User: The target is a transglycosylase SLT domain-containing protein from Candidatus Moranbacteria.

Target sequence: MEEAVEFASEKTGVRKDFLMGMLVVESDLGRNTGQCSYREVEEGAERAYQNGQLSQRAYNTFIERREKIKGIAEKIGRDYEEVRVSCNPSRYAGTGGAMGIPQFMPDTWLLFEDKIGELVGKDNPDPWVVKDGVVAMALLLSDTPGVTKHNYYAERNAAKMYLSGTTSWQYDWYANQILYWASNYRRLLG

Starting nanobody, numbered sequentially like the target: QVQLQESGGGLVQAGGSLRLSCAASGRTDGIKFMGWFRQAPGKEREFVATVHWRIGTAVYADFVKGRFTLSRDNAKNMVYLQMNSLKPEDTAVYYCGALEPYSPGGHRSATVYWGQGTQVTVSS

The two are predicted to dock like this:
């Protein structure tokens, strides 16, 4: 884990301790890349659709996303139904499926896939491989202005953008947890 | 859906203590954080304290330092806020919150569930 963080920090300019804080909160330092199999996400979406709890538009979006994760899994030699992903949330069945170390949805992974591969020296980077996933996380965080200057306010905003796509005050508690662990993660390393 | 019910608010003199409780019910297995926000008259709602549900470590706003303690009971889906050494500036409606990540479109978002709030009034 620490070698991958050092590598990603060097390649992207994202602060090493900030990446560590993100990894604690998002994946328990890689120990938890999701509580569900993709099969469980798929079954939940199908059940919700059959029960009238998903609109046709939402179901079509799920189907498109499923094709993306299937293609990603095939490229890296994984069984797309068995990969560990985020579970469906209680409100929006079929929106589970955040992948691997960075907890990227398939769409987001595909946006960064070529750049991740360039930085790690692979044609087909893998979200469940530590180095590849940490580089992916760092690339997304670096899109927020000021993060590569290690600005405190920018890092808070990048964390909220990572979680929610907004910098709303209602996500301050996520940013606060990230920055707490950025300063305290060594307690978890033993 | 997740429903949150606060209790324990009231009127207290400066220097006093109160204990707030929040019960979570419904489908709670997707909740990543629970915690407390507050809103004083004429001000925006502000962060007070939060706990990461798996890790269990509480994180506090700077103004709280040393006076409030957040604890949880996972078996009961409860969080508590022990508030000591209360000041008139702590007068506010206190909201329990829960955060559930989800992934609309191509990246994540999150739903924040709120309780109805409980009034804390600290008299001088």
């Amino acid at each position: 884990m620490e070698e991958a963080v050092e590598f990603a920090s060097e390649k992207t300019g994202v602060r090493k301790d900030f990446l560590m804080g993100m990894l604690v909160v998002e994946s328990d330092l890689g120990r938890n890349t999701g509580q569900c199999s993709y099969r469980e996400v798929e079954e939940g979406a199908e059940r919700a659709y059959q029960n009238g709890q998903l609109s046709q538009r939402a179901y079509n979006t799920f189907i498109e996303r499923r094709e993306k994760i299937k293609g990603i899994a095939e490229k890296i030699g994984r069984d797309y139904e068995e990969v560990r992903v985020s579970c469906n949330p209680s409100r929006y069945a079929g929106t589970g499926g955040a992948m691997g170390i960075p907890q990227f949805m398939p769409d987001t992974w595909l946006l960064f896939e070529d750049k991740i591969g360039e930085l790690v020296g692979k044609d087909n980077p893998d979200p469940w491989v530590v180095k590849d996933g940490v580089v992916a996380m760092a690339l997304l965080l670096s899109d927020t202005p000021g993060v590569t200057k290690h600005n405190y306010y920018a890092e808070r905003n990048a964390a909220k953008m990572y979680l929610s796509g907004t910098t709303s005050w209602q996500y301050d508690w996520y940013a606060n947890q990230i920055l707490y662990w950025a300063s305290n993660y060594r307690r978890l390393l033993g | 859906q997740v429903q949150l019910q606060e209790s324990g608010g009231g009127l207290v003199q400066a220097g006093g203590s109160l204990r707030l409780s929040c019960a979570a019910s419904g489908r709670t297995d997707g909740i990543k954080f629970m915690g407390w926000f507050r809103q004083a008259p004429g001000k925006e709602r502000e962060f007070v304290a939060t706990v990461h549900w798996r890790i269990g470590t509480a994180v506090y706003a700077d103004f709280v330092k040393g006076r409030f303690t957040l604890s949880r009971d996972n078996a009961k889906n409860m969080v508590y806020l022990q508030m000591n050494s209360l000041k008139p500036e702590d007068t506010a409606v206190y909201y329990c919150g829960a955060l559930e990540p989800y992934s609309p479109g191509g990246h994540r978002s999150a739903t924040v569930y709120w309780g109805q709030g409980t009034q804390v009034t600290v008299s001088s």

Reply: The structures and effects described here come from a computational model and remain unverified by experiment.

User: Does the nanobody gain or lose affinity with V51W?

Reply: It is predicted to lose affinity, so the substitution is dropped. Either side chain at this CDR2 position only grazes target Q177. Elsewhere, binder K32 loses its salt bridge to target E26 and binder P101 leaves target L163, suggesting that the bulky ring disturbs the loops.

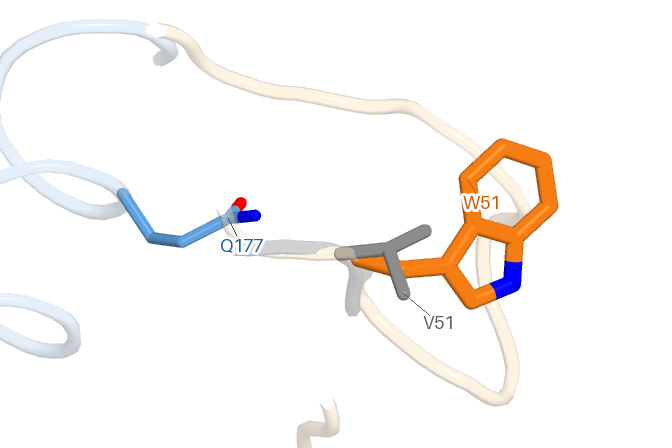
V51W near target Q177, with the old side chain gray, the new one orange and target residues blue. Each close-up shows one of several predicted models, with close polar atoms joined by dashes; the text follows the consensus of the predictions, so the two can differ.

User: How do I55F, A98Q and T111V together affect the bound state?

Reply: The modelled complex is greatly destabilised, and they are discarded. In CDR2, I55 rests against target W181, while A98 and T111 in CDR3 hardly reach the target. The variant has no reliable placement, so the cause is unclear.

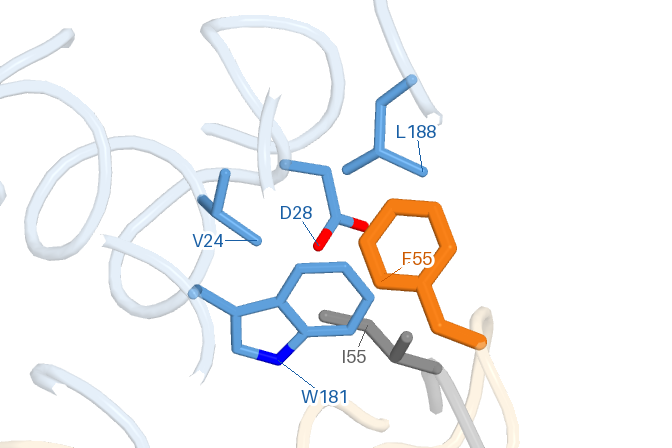
I55F with target V24, D28, W181 and L188.

User: What is the effect of K32N, G35N and R54Y?

Reply: Negative, strongly so in the prediction, and the baseline stays. Besides its salt bridge, K32 in CDR1 hydrogen-bonds to the backbone of target V25, while binder G35 and R54 make marginal contact. Asparagine cannot supply lysine's charge, but without a trustworthy pose, no single substitution can be blamed.

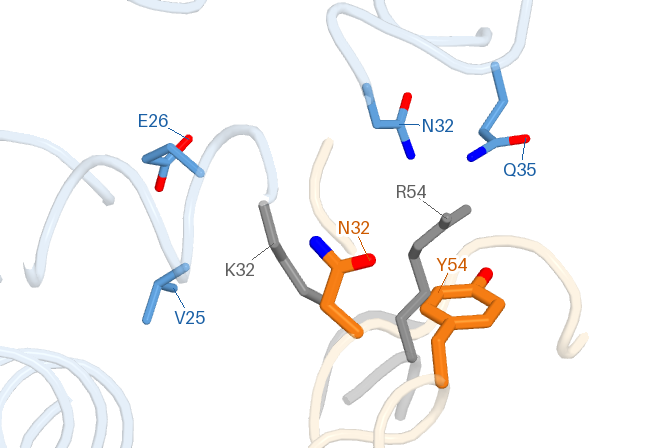
K32N and R54Y overlaid on the earlier pose, with target V25, E26, N32 and Q35.

User: Is S109V tolerated without loss of affinity?

Reply: No, predicted affinity falls, so serine stays. This CDR3 residue forms a backbone-to-backbone hydrogen bond with target L163, whereas valine only brushes target L163 and S164. Its branched side chain may shift the loop out of bonding position.

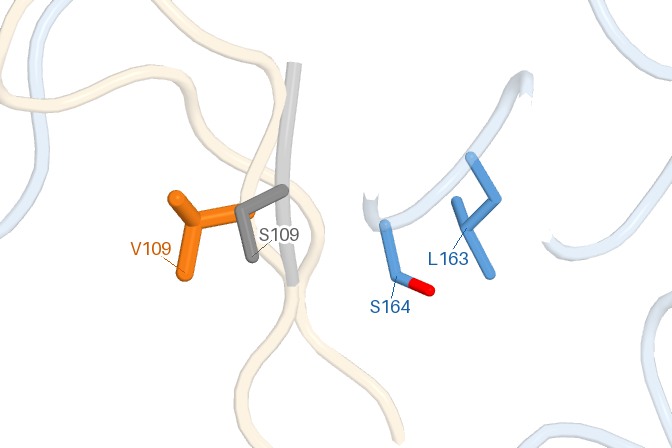
S109V beside target L163 and S164.

User: Should G35D, I55N and S103R be considered a gain-of-binding combination?

Reply: No, computed binding is far weaker, and none is kept. They put a charge near target W173, a polar group against target W181, and a long cation where CDR3 meets target T95 and M105. Each could suit these largely nonpolar surfaces poorly, though the model cannot place the variant dependably.

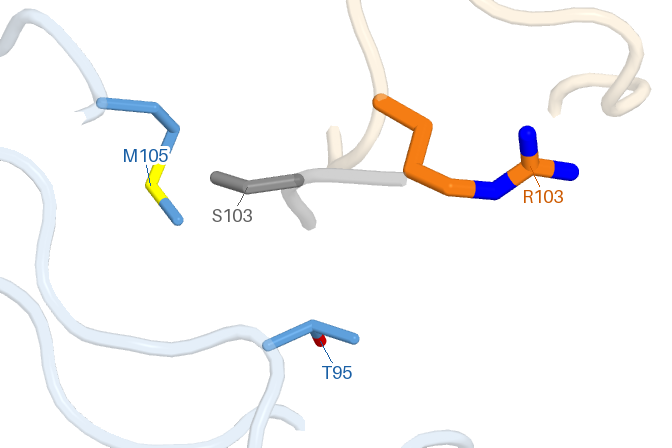
S103R overlaid on the earlier pose, with target T95 and M105.

User: Tell me plainly whether R27H, F33W and R54Y help or harm binding.

Reply: They are expected to harm it badly, and are set aside. In CDR1, R27 lies against target S90, and F33 against target W173, Y174 and Q177. Tryptophan may crowd that patch, but no convincing pose emerges to check this.

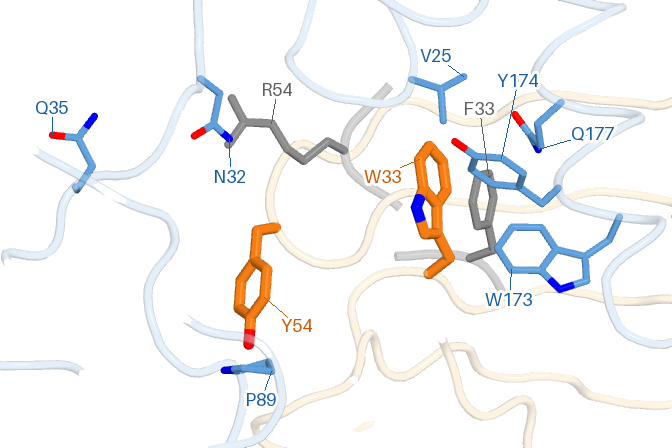
F33W and R54Y with target V25, N32, Q35, P89, W173, Y174 and Q177.

User: Do G30N, F33L and W53V gain or lose affinity?

Reply: They gain predicted affinity and form the new baseline. In CDR1, G30 had no stable contact, but asparagine hydrogen-bonds to the backbone of target N88. Leucine keeps phenylalanine's three partners, so position 33 needs no aromatic ring. Binder position 53 has no lasting contact either way, and binder K32 loses its salt bridge. The new bond may help, though it is not tested separately.

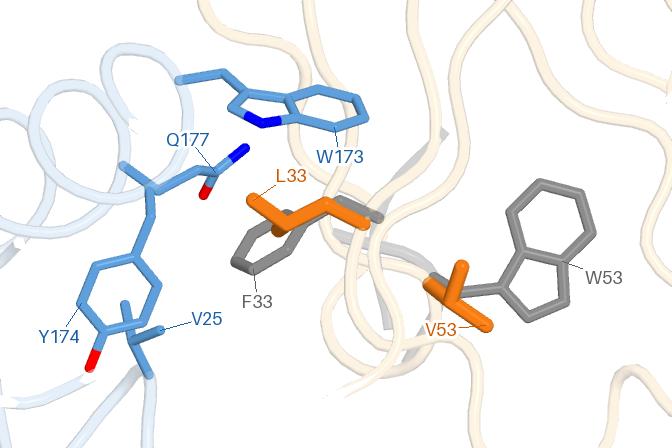
F33L and W53V with target V25, W173, Y174 and Q177.

User: How would you characterise the impact of K32M on the bound state?

Reply: The model stabilises it, and M32 joins the baseline. The lysine, already without its salt bridge, still bonded to the backbone of target V25. Methionine trades that for packing against target Y174, where a flexible nonpolar chain probably fits better than an unpaired charge.

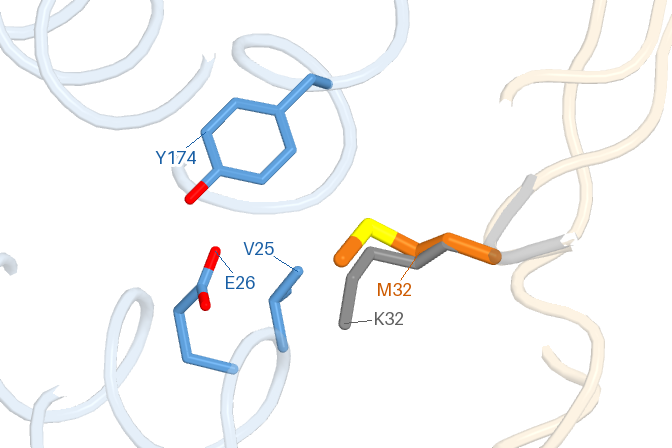
K32M with target V25, E26 and Y174.

User: What is the effect of I55L, S103F and S109A?

Reply: Negative, by prediction, so the baseline holds. L55 keeps isoleucine's contacts with target V24 and W181 and adds target D28. F103 retains a backbone bond to target R65 and contact with target M105, swapping target T95 for A98. Binder position 109, by now only loosely engaged, remains so. These contacts do not explain the loss.

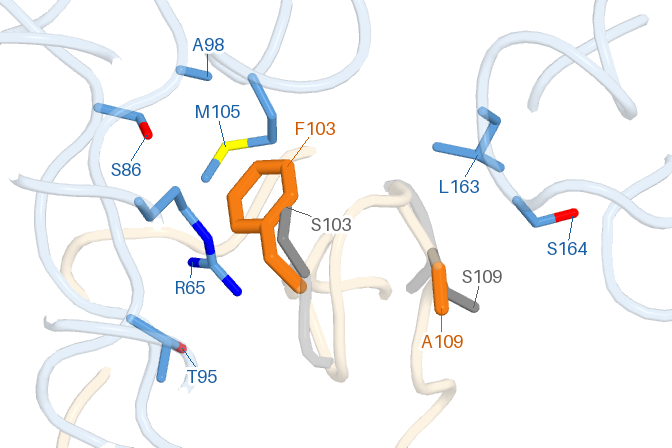
S103F and S109A with target R65, S86, T95, A98, M105, L163 and S164.

User: Are R27H, L33T and Y102F tolerated?

Reply: No, much of the computed affinity is lost, and they are rejected. H27 still meets target S90, and F102 in CDR3 keeps target P89 while exchanging target Y92 for A93. T33 holds only target W173, losing Y174 and Q177. Binder T50 gains a hydrogen bond to target Q177 as binder V59 loses contact with it. Poorer coverage of the aromatic residues is a plausible cause.

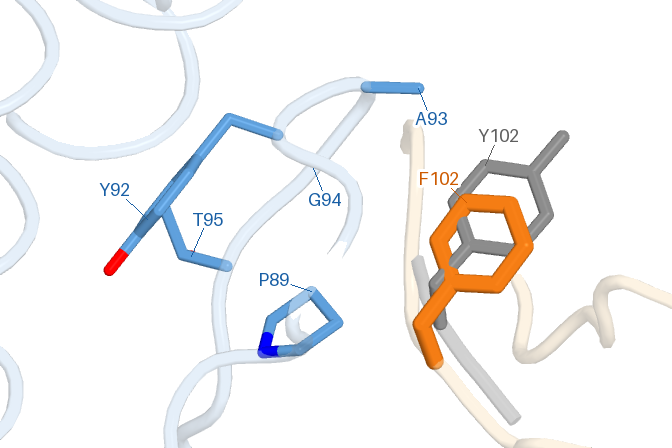
Y102F with target P89, Y92, A93, G94 and T95.

User: Is S103F alone a gain-of-binding variant?

Reply: No, predicted binding is about the same, and the baseline is unchanged. The ring keeps serine's contacts and adds target A98, to no evident benefit. The earlier loss with I55L and S109A therefore probably involves one or both of those substitutions.

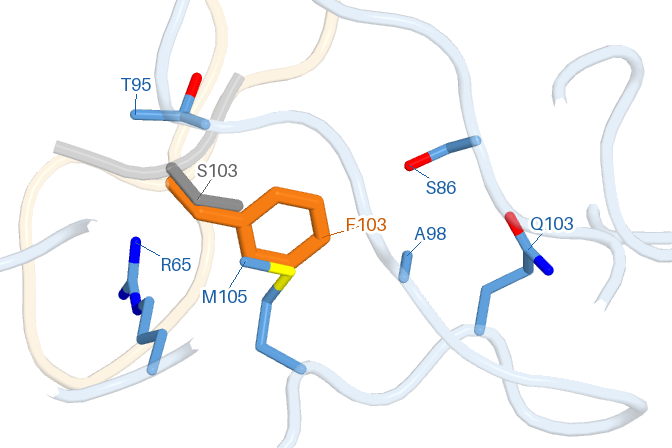
S103F with target R65, S86, T95, A98, Q103 and M105.

User: Do R27L, S103F and H107K help or harm?

Reply: They help in the model, and all enter the baseline. L27 gives up arginine's contact with target S90, and K107 in CDR3 loses histidine's faint contact with target T108 and L111. F103 lies against target A98 and M105, without the bond to target R65. Since S103F alone is neutral, the gain presumably involves its companions, but the contacts do not show how.

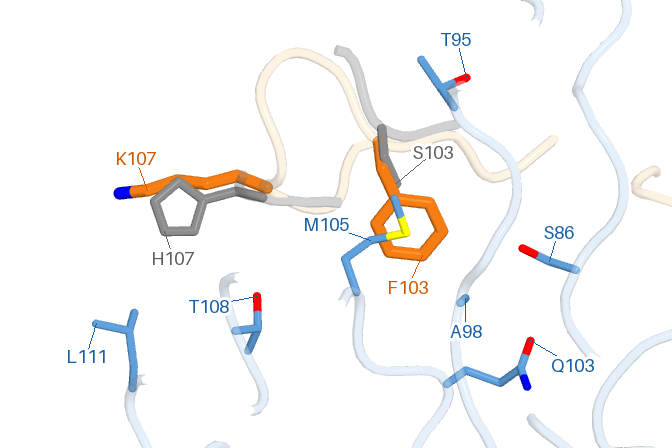
S103F and H107K with target S86, T95, A98, Q103, M105, T108 and L111.

User: Is affinity gained or lost with D29E, R54G and L99R?

Reply: A large loss is predicted, so they are dropped. Binder D29 and R54 both touch target Q35, and L99 in CDR3 sits against target L163 and W173. Burying arginine there could be costly, although the variant's pose is too uncertain to say.

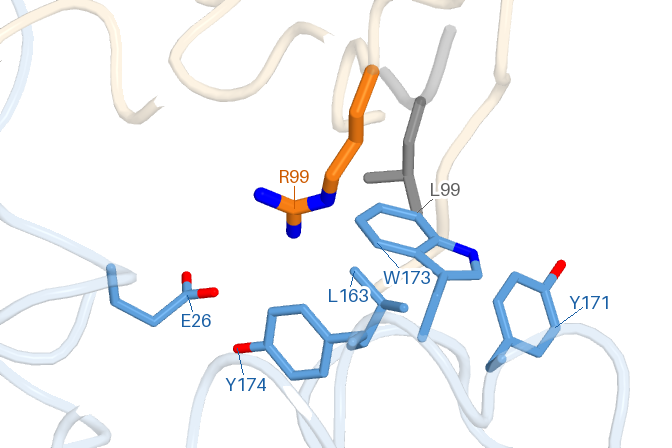
L99R with target E26, L163, Y171, W173 and Y174.

User: What do L33R, V59T and L99W do to the bound state?

Reply: They sharply destabilise it in the model, and none is retained. Both binder leucines contact target W173, while V59 in CDR2 covers target N176, Q177 and Y180. Added charge, polarity and bulk may all disrupt this packing, but no credible pose is found.

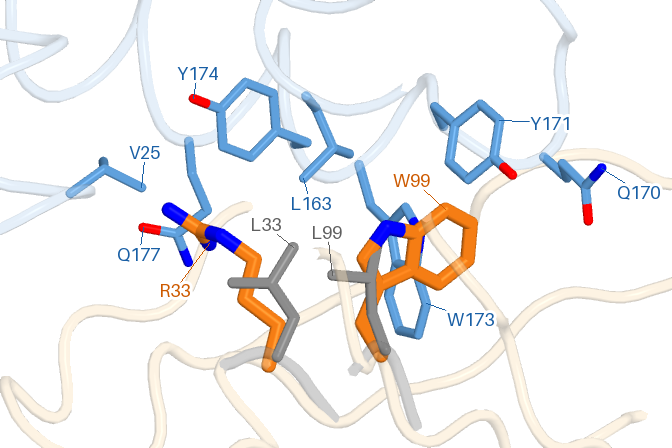
L33R and L99W overlaid on the earlier pose, with target V25, L163, Q170, Y171, W173, Y174 and Q177.

User: What about T57S, L99I and Y102Q?

Reply: Negative, the model predicts, leaving the baseline intact. In CDR2, S57 keeps target W181 but loses threonine's contact with target Y180 and backbone bond to target Q177. I99 and Q102 keep their partners, binder P104 gains target Y92, and binder V112 loses target W173. Threonine's methyl group may matter, though it is not tested alone.

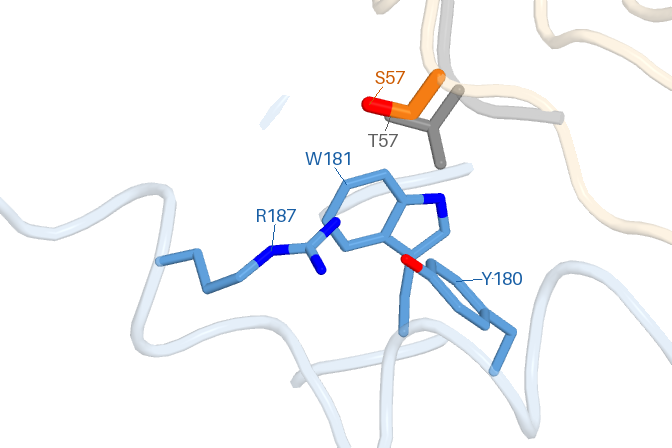
T57S with target Y180, W181 and R187.

User: Which design is best overall, and what does this target want?

Reply: The best carries R27L, G30N, K32M, F33L, W53V, S103F and H107K. It is predicted to bind far better than the start, with a confidently modelled interface.

Final sequence: QVQLQESGGGLVQAGGSLRLSCAASGLTDNIMLMGWFRQAPGKEREFVATVHVRIGTAVYADFVKGRFTLSRDNAKNMVYLQMNSLKPEDTAVYYCGALEPYFPGGKRSATVYWGQGTQVTVSS

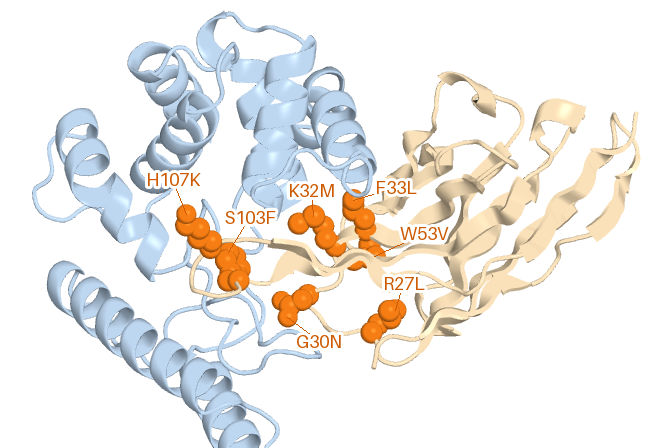
The whole final complex, with the target pale blue, the binder pale orange and side chains that differ from the start as orange spheres.

The predictions favor nonpolar coverage of the target helix running from W173 to W181. Binder M32, L33 and L99 suggest medium-sized hydrophobic chains around target W173 and Y174, while binder I55, T57 and V59 supply compact, branched chains around target Y180 and W181. Framework F37, R45, F47 and W114, never varied, cover target W169 and W173.

The preferred design also keeps binder Y102 against target P89 and Y92, and has polar anchors: binder N30 to the backbone of target C87 and N88, binder H52 to the backbone of target V25, and binder R108 to target E26. Position 103 accepts serine or phenylalanine.

The predictions disfavor tryptophan at binder position 51 and valine at 109. They also argue against charge or large rings at 33 and 99, and against trimming 57, though that evidence comes only from combined substitutions.